# A minibinder against a glutaredoxin domain

The surface covered by the binder was built mostly from loops, with a tryptophan and a cysteine on one side and a stretch of proline, glycines, aspartate and phenylalanine on the other. It belonged to a glutaredoxin domain-containing protein from Pseudomonadota. Nothing was measured in the lab: the structures were computed, and each effect was judged from the predicted interface.

Target sequence: MRVALALLLGLSSMGLTAQDFFASPQTDTPIVADDPVPAAFRERLHEPKVVLFSASWCDYCKLVQRQLDAANIAYLNLDIETDPLGKELRPLFPGGDFVPVTIIGDGVIYGADPNRIIALARQ

Starting binder, 69 residues: PSVEERKIMYREAVEEAMGMMSFPPKIRKAIDENLDDFIDAVGQLDLTEKEVMKEFLRFLDEIKEALKQ

Predicted structure:
Amino acid sequence: MRVALALLLGLSSMGLTAQDFFASPQTDTPIVADDPVPAAFRERLHEPKVVLFSASWCDYCKLVQRQLDAANIAYLNLDIETDPLGKELRPLFPGGDFVPVTIIGDGVIYGADPNRIIALARQ
Amino acid sequence: PSVEERKIMYREAVEEAMGMMSFPPKIRKAIDENLDDFIDAVGQLDLTEKEVMKEFLRFLDEIKEALKQ
């Protein structure tokens, strides 16, 4: 296996205490949605506001779908393996081919975080 | 926090995130084989949780690129 690990960034002066890191135990929120959705994504797909990248083998994707359905939130499901649009658009976002990845307007949620997805969708 | 304390915290965050993600089996195997090296590297840096997760996403991209060959 050839895997190049290059995490040599000069990220100096980012002072975090262990307390700050451990103070977030509640929801298992895997990632922050502060990176903007690439313009290319919304140029290709103007609607809908909520888009879910998924795969047939992804149980967490089914959880997100059930929560969106229960909350009456309209969304487009794009299977990254079977939908040509899903295959085309998933690479615009980081993380290789992992799913679920949910686009809400101009924001992105990486991983199965239905509470945050619903909160952002309702804004 | 010391380097060793950071490694513990970052590993916990990354593994918790992985528990909310789904991966193809070959990708998962490569992650498991390289996770220690990733944690060792980020542990040298004083990162926020957000920054650790961004580095993890880049690590996943590197794994995908490596397996395309």

The binder loop following helix 1 lay against target Trp57, Cys58, Phe98 and Val99. Binder helix 3 ran along the target's Pro94 to Phe98 loop and reached Tyr110. Each mutant was made from the best design so far and compared with it.

## 1. Glutamate 62 to glutamine

Binder Glu62, in helix 3, only grazed target Leu5 and Ala6. Removing its charge left predicted binding essentially unchanged, and the replacement was not kept. The binder settled differently, with the glutamine just brushing target Leu7. The position was probably too peripheral for its charge to matter.

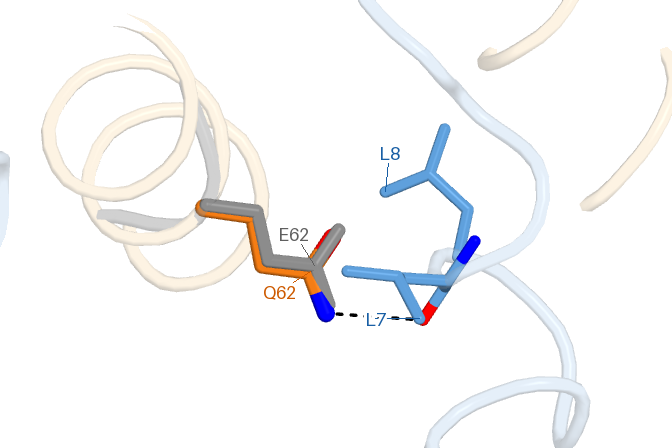
Glutamate 62 to glutamine near target Leu7 and Leu8, with the old binder overlaid on the new pose, the old side chain gray, the new one orange and target residues blue. Only one of the repeated predictions is pictured each time, with dashes for its possible hydrogen bonds; the discussion ignores those that don't recur across predictions.

## 2. Lysine 64 to tyrosine

Further along helix 3, binder Lys64 rested against target Gly96 and Asp97, forming a salt bridge with the aspartate. With tyrosine there, the modelled interface was about as good as before, so lysine stayed. In a shifted pose, the tyrosine covered target Gly95 through Asp97 and hydrogen-bonded to the Phe98 backbone, while binder Leu45 met target Leu11. These gains may have offset the lost salt bridge.

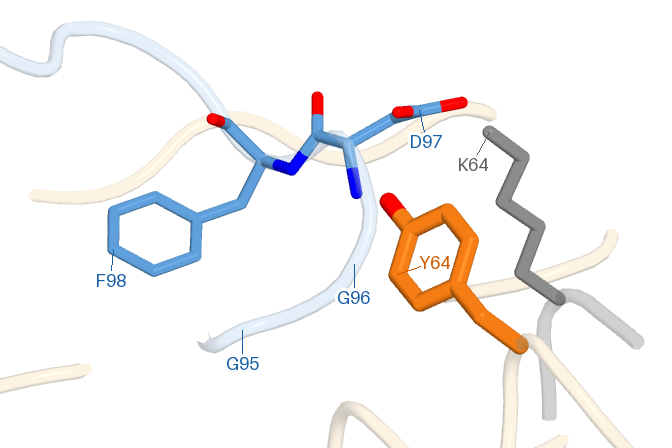
Lysine 64 to tyrosine, with target Gly95, Gly96, Asp97 and Phe98.

## 3. Leucine 57 to tyrosine

Binder Leu57, also in helix 3, sat among target Pro94, Gly95, Phe98 and Tyr110. Tyrosine was predicted to strengthen binding, and this mutant became the best design so far. The ring touched target Pro94, Phe98 and Tyr110 as the binder moved, and binder Ser22 stopped packing against target Val99. Proline and aromatic side chains make good partners for a flat ring, which plausibly explained the gain.

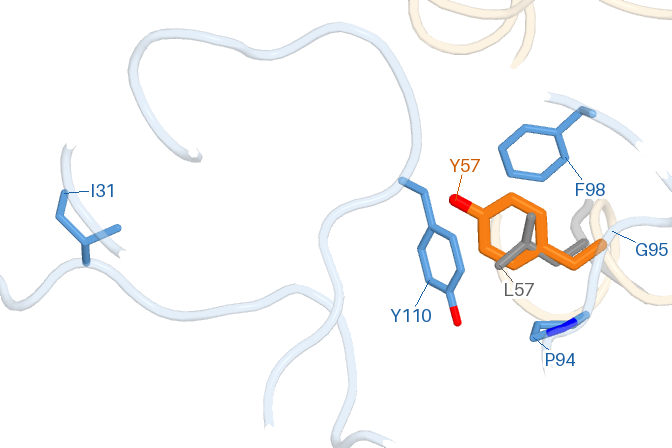
Leucine 57 to tyrosine, with target Ile31, Pro94, Gly95, Phe98 and Tyr110.

## 4. Leucine 60 to tyrosine

A helical turn away, binder Leu60 lay against target Gly95 and Phe98. Here tyrosine made the modelled interface deteriorate sharply, and it was dropped. It kept both contacts and even hydrogen-bonded to target Asp97, but its neighbors suffered. Binder Asp61 lost its contact with target Pro94 and its hydrogen bond to the Gly96 backbone, and binder Lys64 came away from Gly96. The larger ring may have propped the helix off the target loop.

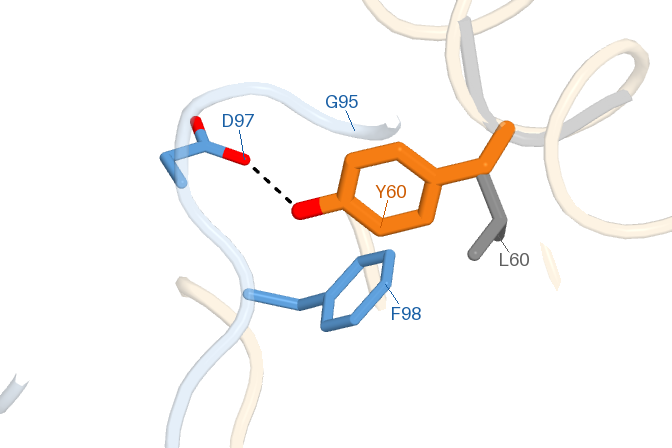
Leucine 60 to tyrosine, with target Gly95, Asp97 and Phe98 and the old binder overlaid on the new pose.

## 5. Leucine 60 to histidine

The same binder leucine, beside target Gly95 and Phe98, was next replaced with a smaller, more polar ring. Histidine was predicted to impair binding severely and was discarded. It touched target Gly95, Asp97 and Phe98 in an altered pose, where binder Lys50 gained a hydrogen bond to the target Asp34 backbone. Again, binder Asp61 left target Pro94 and binder Lys64 left Gly96, suggesting that neither ring seated the helix as leucine did.

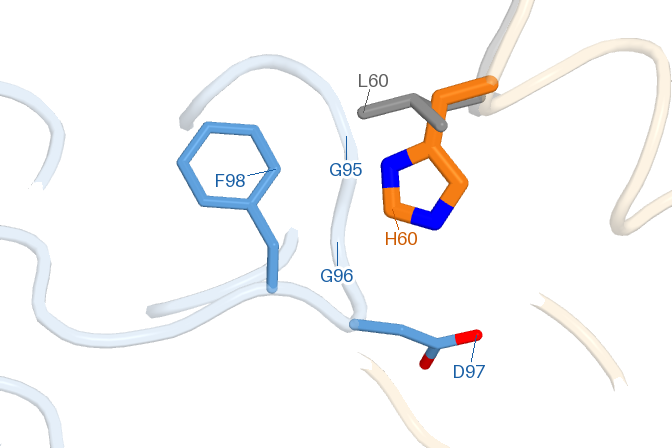
Leucine 60 to histidine, with target Gly95, Gly96, Asp97 and Phe98.

## 6. Serine 22 to threonine

In the binder loop, Ser22 nestled against target Trp57 and Cys58 and made a backbone-to-backbone hydrogen bond with Val99. Threonine was predicted to weaken binding, so serine remained. All those contacts survived and offered no explanation. Perhaps the extra methyl group crowded a close approach between the two backbones.

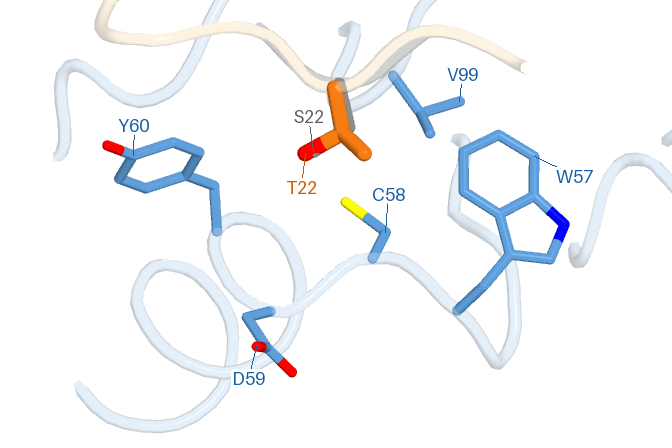
Serine 22 to threonine, with target Trp57, Cys58, Asp59, Tyr60 and Val99 and the old binder overlaid on the new pose.

## 7. Methionine 21 to glutamine

The preceding loop residue, binder Met21, leaned on target Phe98. The modelled interface deteriorated greatly with glutamine, which was not retained. The new side chain still reached Phe98, so the contacts did not account for the loss. One possibility was that a polar amide was costly to shield from water beside that ring.

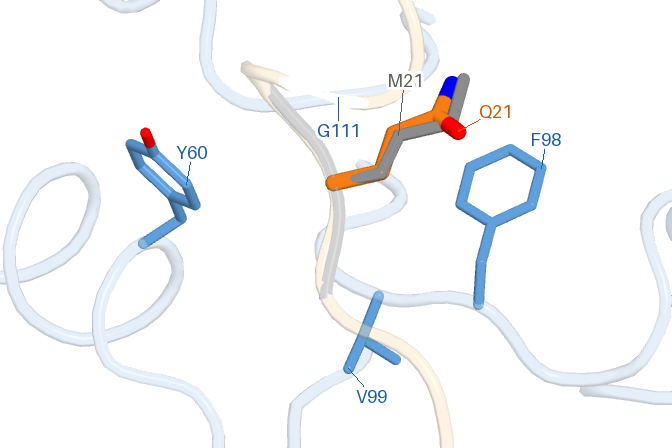
Methionine 21 to glutamine, with target Tyr60, Phe98, Val99 and Gly111.

## 8. Leucine 60 to lysine

This replacement put a long, charged side chain where binder Leu60 met target Gly95 and Phe98. Predicted binding was far weaker, and the leucine stayed. The mutant could not be placed reliably on the target, leaving no contacts to interpret. Burying a charge at this nonpolar spot was a likely penalty, even with target Asp97 nearby.

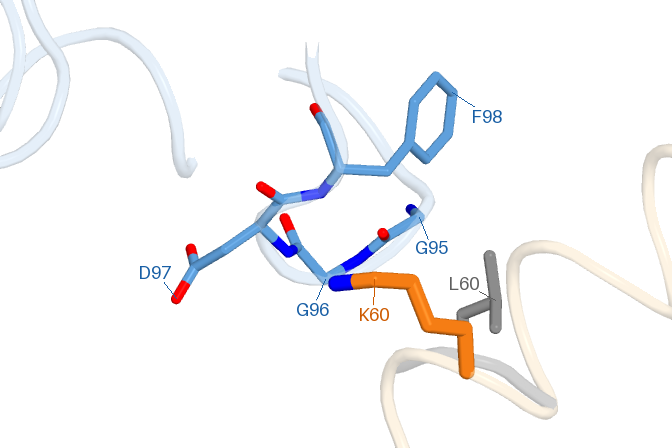
Leucine 60 to lysine, overlaid on the earlier design's pose, with target Gly95, Gly96, Asp97 and Phe98.

## 9. Phenylalanine 23 to threonine

Binder Phe23, in the loop, made an aromatic contact with target Phe98. The change to threonine was predicted to impair binding and was set aside. Threonine still touched Phe98, but the binder moved and its Tyr57 lost hold of that same ring. The large hydrophobic side chain had probably helped organize the cluster around Phe98.

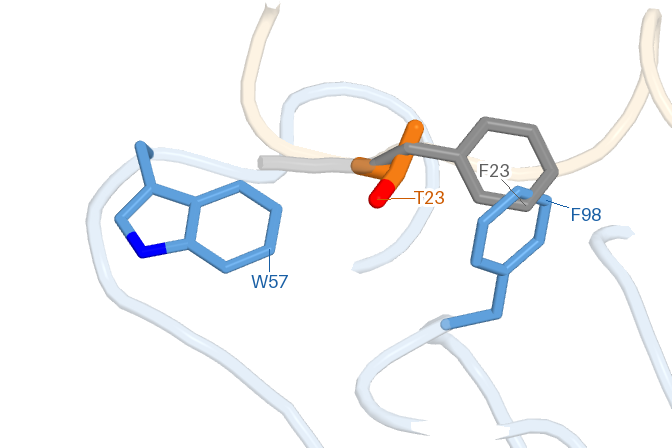
Phenylalanine 23 to threonine, with target Trp57 and Phe98 and the old binder overlaid on the new pose.

## 10. Serine 22 to leucine

Leucine brought much more bulk to the place where binder Ser22 touched target Trp57 and Cys58 and paired with the Val99 backbone. It was predicted to weaken binding drastically and was rejected. No trustworthy arrangement of the complex emerged. Taken with the milder loss from threonine, this suggested a site with little room for anything larger than serine.

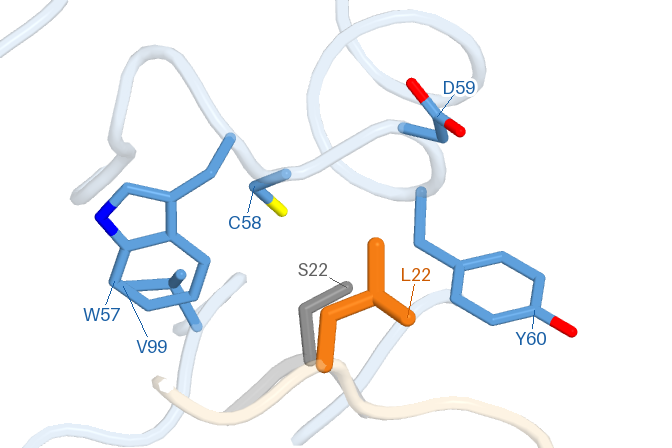
Serine 22 to leucine, overlaid on the earlier design's pose, with target Trp57, Cys58, Asp59, Tyr60 and Val99.

## 11. Methionine 21 to alanine

Here binder Met21, resting on target Phe98, was cut back to a methyl side chain. The modelled interface improved, and this mutant, which also carried Tyr57, became the best design so far. Alanine still touched Phe98, and as the binder repositioned, its Ser22 gained a hydrogen bond to the backbone of target Asp59. A small nonpolar residue may have let the loop settle more closely, without the polarity that glutamine had introduced.

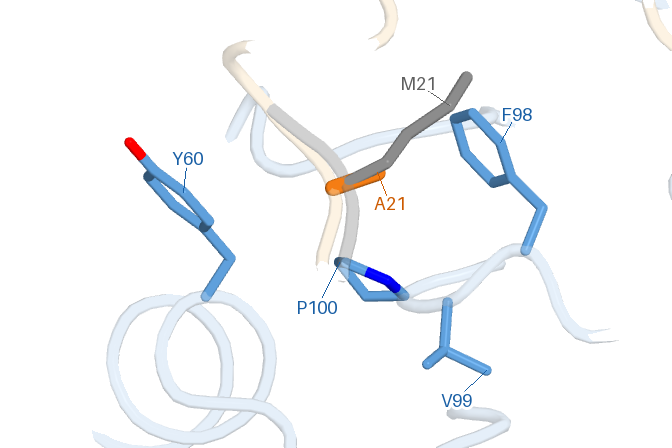
Methionine 21 to alanine, with target Tyr60, Phe98, Val99 and Pro100 and the old binder overlaid on the new pose.

## 12. Lysine 50 to arginine

Binder Lys50, in helix 3, made only glancing contact with target Asp34 and Asp35. Arginine made no appreciable difference to predicted binding and was not carried forward. It did form a salt bridge with Asp35 in a shifted pose, but an ion pair at the edge of an interface competes with water and may have added little.

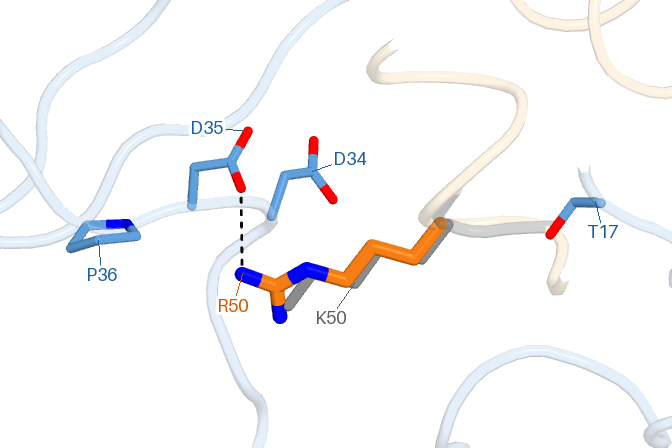
Lysine 50 to arginine, with target Thr17, Asp34, Asp35 and Pro36 and the old binder overlaid on the new pose.

## 13. Leucine 60 to isoleucine

This replacement kept the size and hydrophobicity of binder Leu60, against target Gly95 and Phe98, but moved its branch point. The modelled interface deteriorated markedly, and leucine was retained. Isoleucine touched Gly95 but missed Phe98. The binder shifted, bringing its Pro24 and Ile27 against target Asp97 and its Lys50 into a hydrogen bond with the Asp34 backbone, while its Ser22 lost the bond to Asp59. Hydrophobicity alone was apparently insufficient, and leucine's shape mattered too.

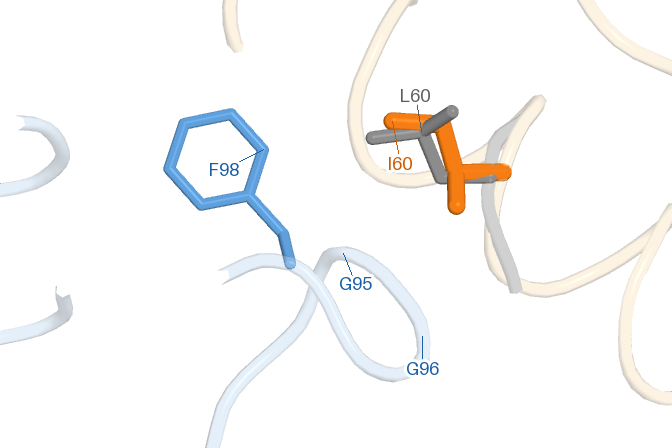
Leucine 60 to isoleucine, with target Gly95, Gly96 and Phe98.

## 14. Tyrosine 57 to phenylalanine

By now binder Tyr57 touched target Pro94, Gly95, Phe98 and Tyr110, with a backbone-to-backbone hydrogen bond to Gly95. Removing its hydroxyl was predicted to weaken binding, so tyrosine stayed. Phenylalanine kept the packing partners but lost the backbone bond. As the binder moved, its Ser22 lost the bond to target Asp59, and its Asn34 and Asp37 met target Leu5. The hydroxyl had no evident hydrogen-bond partner on the target, so it may have helped indirectly by positioning the ring.

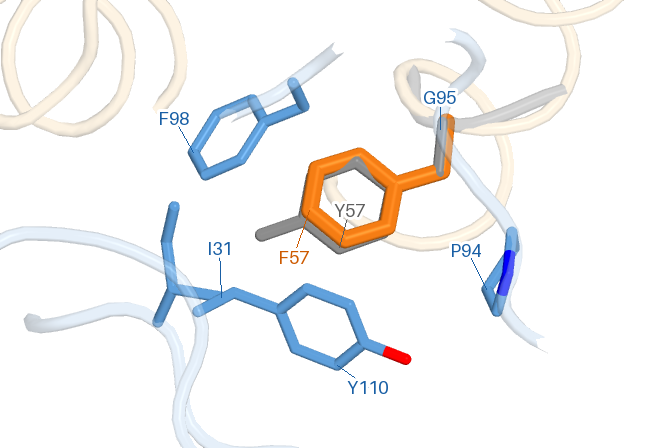
Tyrosine 57 to phenylalanine, with target Ile31, Pro94, Gly95, Phe98 and Tyr110 and the old binder overlaid on the new pose.

## 15. Phenylalanine 23 to arginine

Arginine offered a large, charged side chain in place of the binder Phe23 ring that touched target Phe98. A steep fall in binding was predicted, and the replacement was dropped. The model gave no dependable placement for this binder. As with threonine, the likely cost was the loss of a hydrophobic partner for Phe98, here compounded by charge.

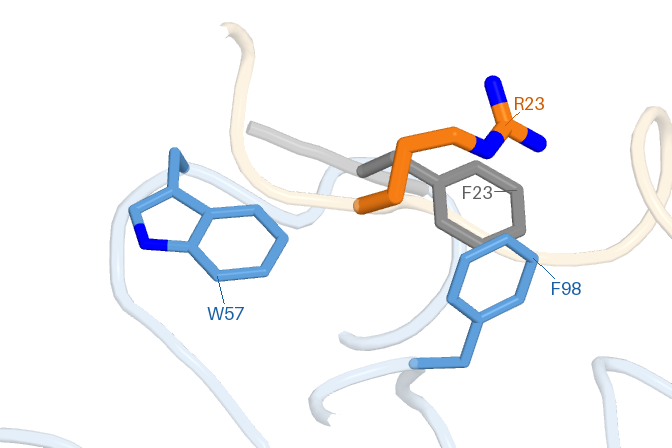
Phenylalanine 23 to arginine, with target Trp57 and Phe98.

## 16. Proline 24 to lysine

Binder Pro24, next along the loop, lay against target Trp57. Lysine was predicted to improve binding greatly, making this mutant the best design so far. In an adjusted pose, it kept the Trp57 contact and formed a salt bridge with target Glu81. Lysine plausibly suited both, since its hydrocarbon stem can lie along an indole ring while its tip reaches a carboxylate. Freeing the backbone from proline may also have contributed.

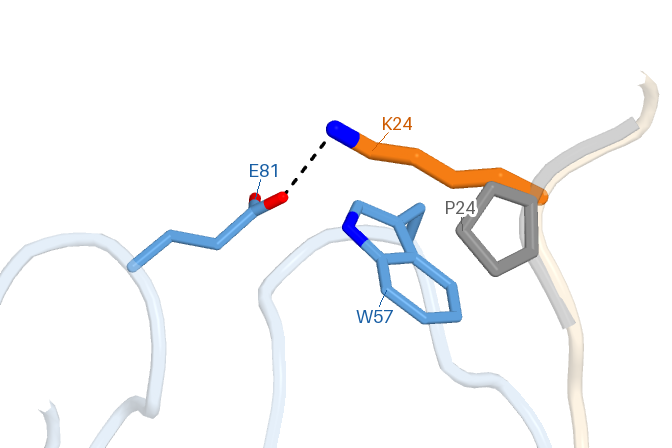
Proline 24 to lysine, with target Trp57 and Glu81 and the old binder overlaid on the new pose.

## The final design and what the target wants

The best design overall combined leucine 57 to tyrosine, methionine 21 to alanine and proline 24 to lysine. Its interface was confidently modelled, and it was predicted to bind far better than the starting design.

Final binder: PSVEERKIMYREAVEEAMGMASFKPKIRKAIDENLDDFIDAVGQLDLTEKEVMKEFYRFLDEIKEALKQ

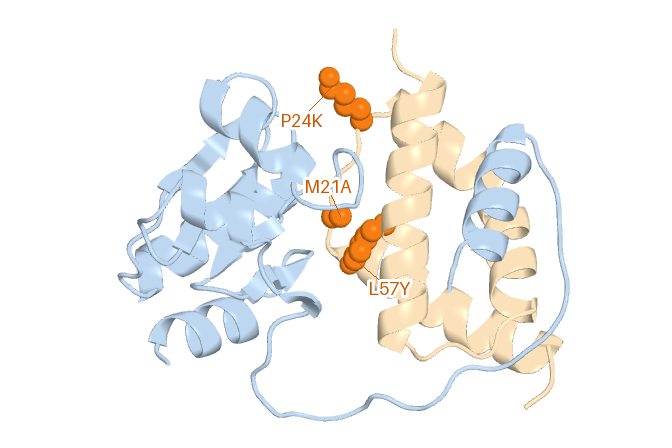
The final complex, with the target pale blue, the binder pale orange and the side chains that differ from the start as orange spheres.

In the binder loop, the predictions favored small, nonpolar alanine at 21 and aromatic phenylalanine at 23, both against target Phe98. Between them they favored serine at 22, which in the final model hydrogen-bonded to the backbones of target Asp59, Tyr60 and Val99. At 24 they favored lysine, spanning target Trp57 and Glu81.

On helix 3, they favored tyrosine at 57, among target Pro94, Phe98 and Tyr110, and leucine at 60, against Gly95 and Phe98. Binder positions 50, 62 and 64 tolerated the replacements tried. Binder Gly19, Met20 and Asp61 also made hydrogen bonds to the target but were never varied.

The predictions argued against extra bulk at binder position 22, polar or charged replacements at 21 and 23, and rings, charge or beta-branching at 60. Above all, they favored a close nonpolar fit around target Phe98 that left the neighboring backbone hydrogen bonds intact.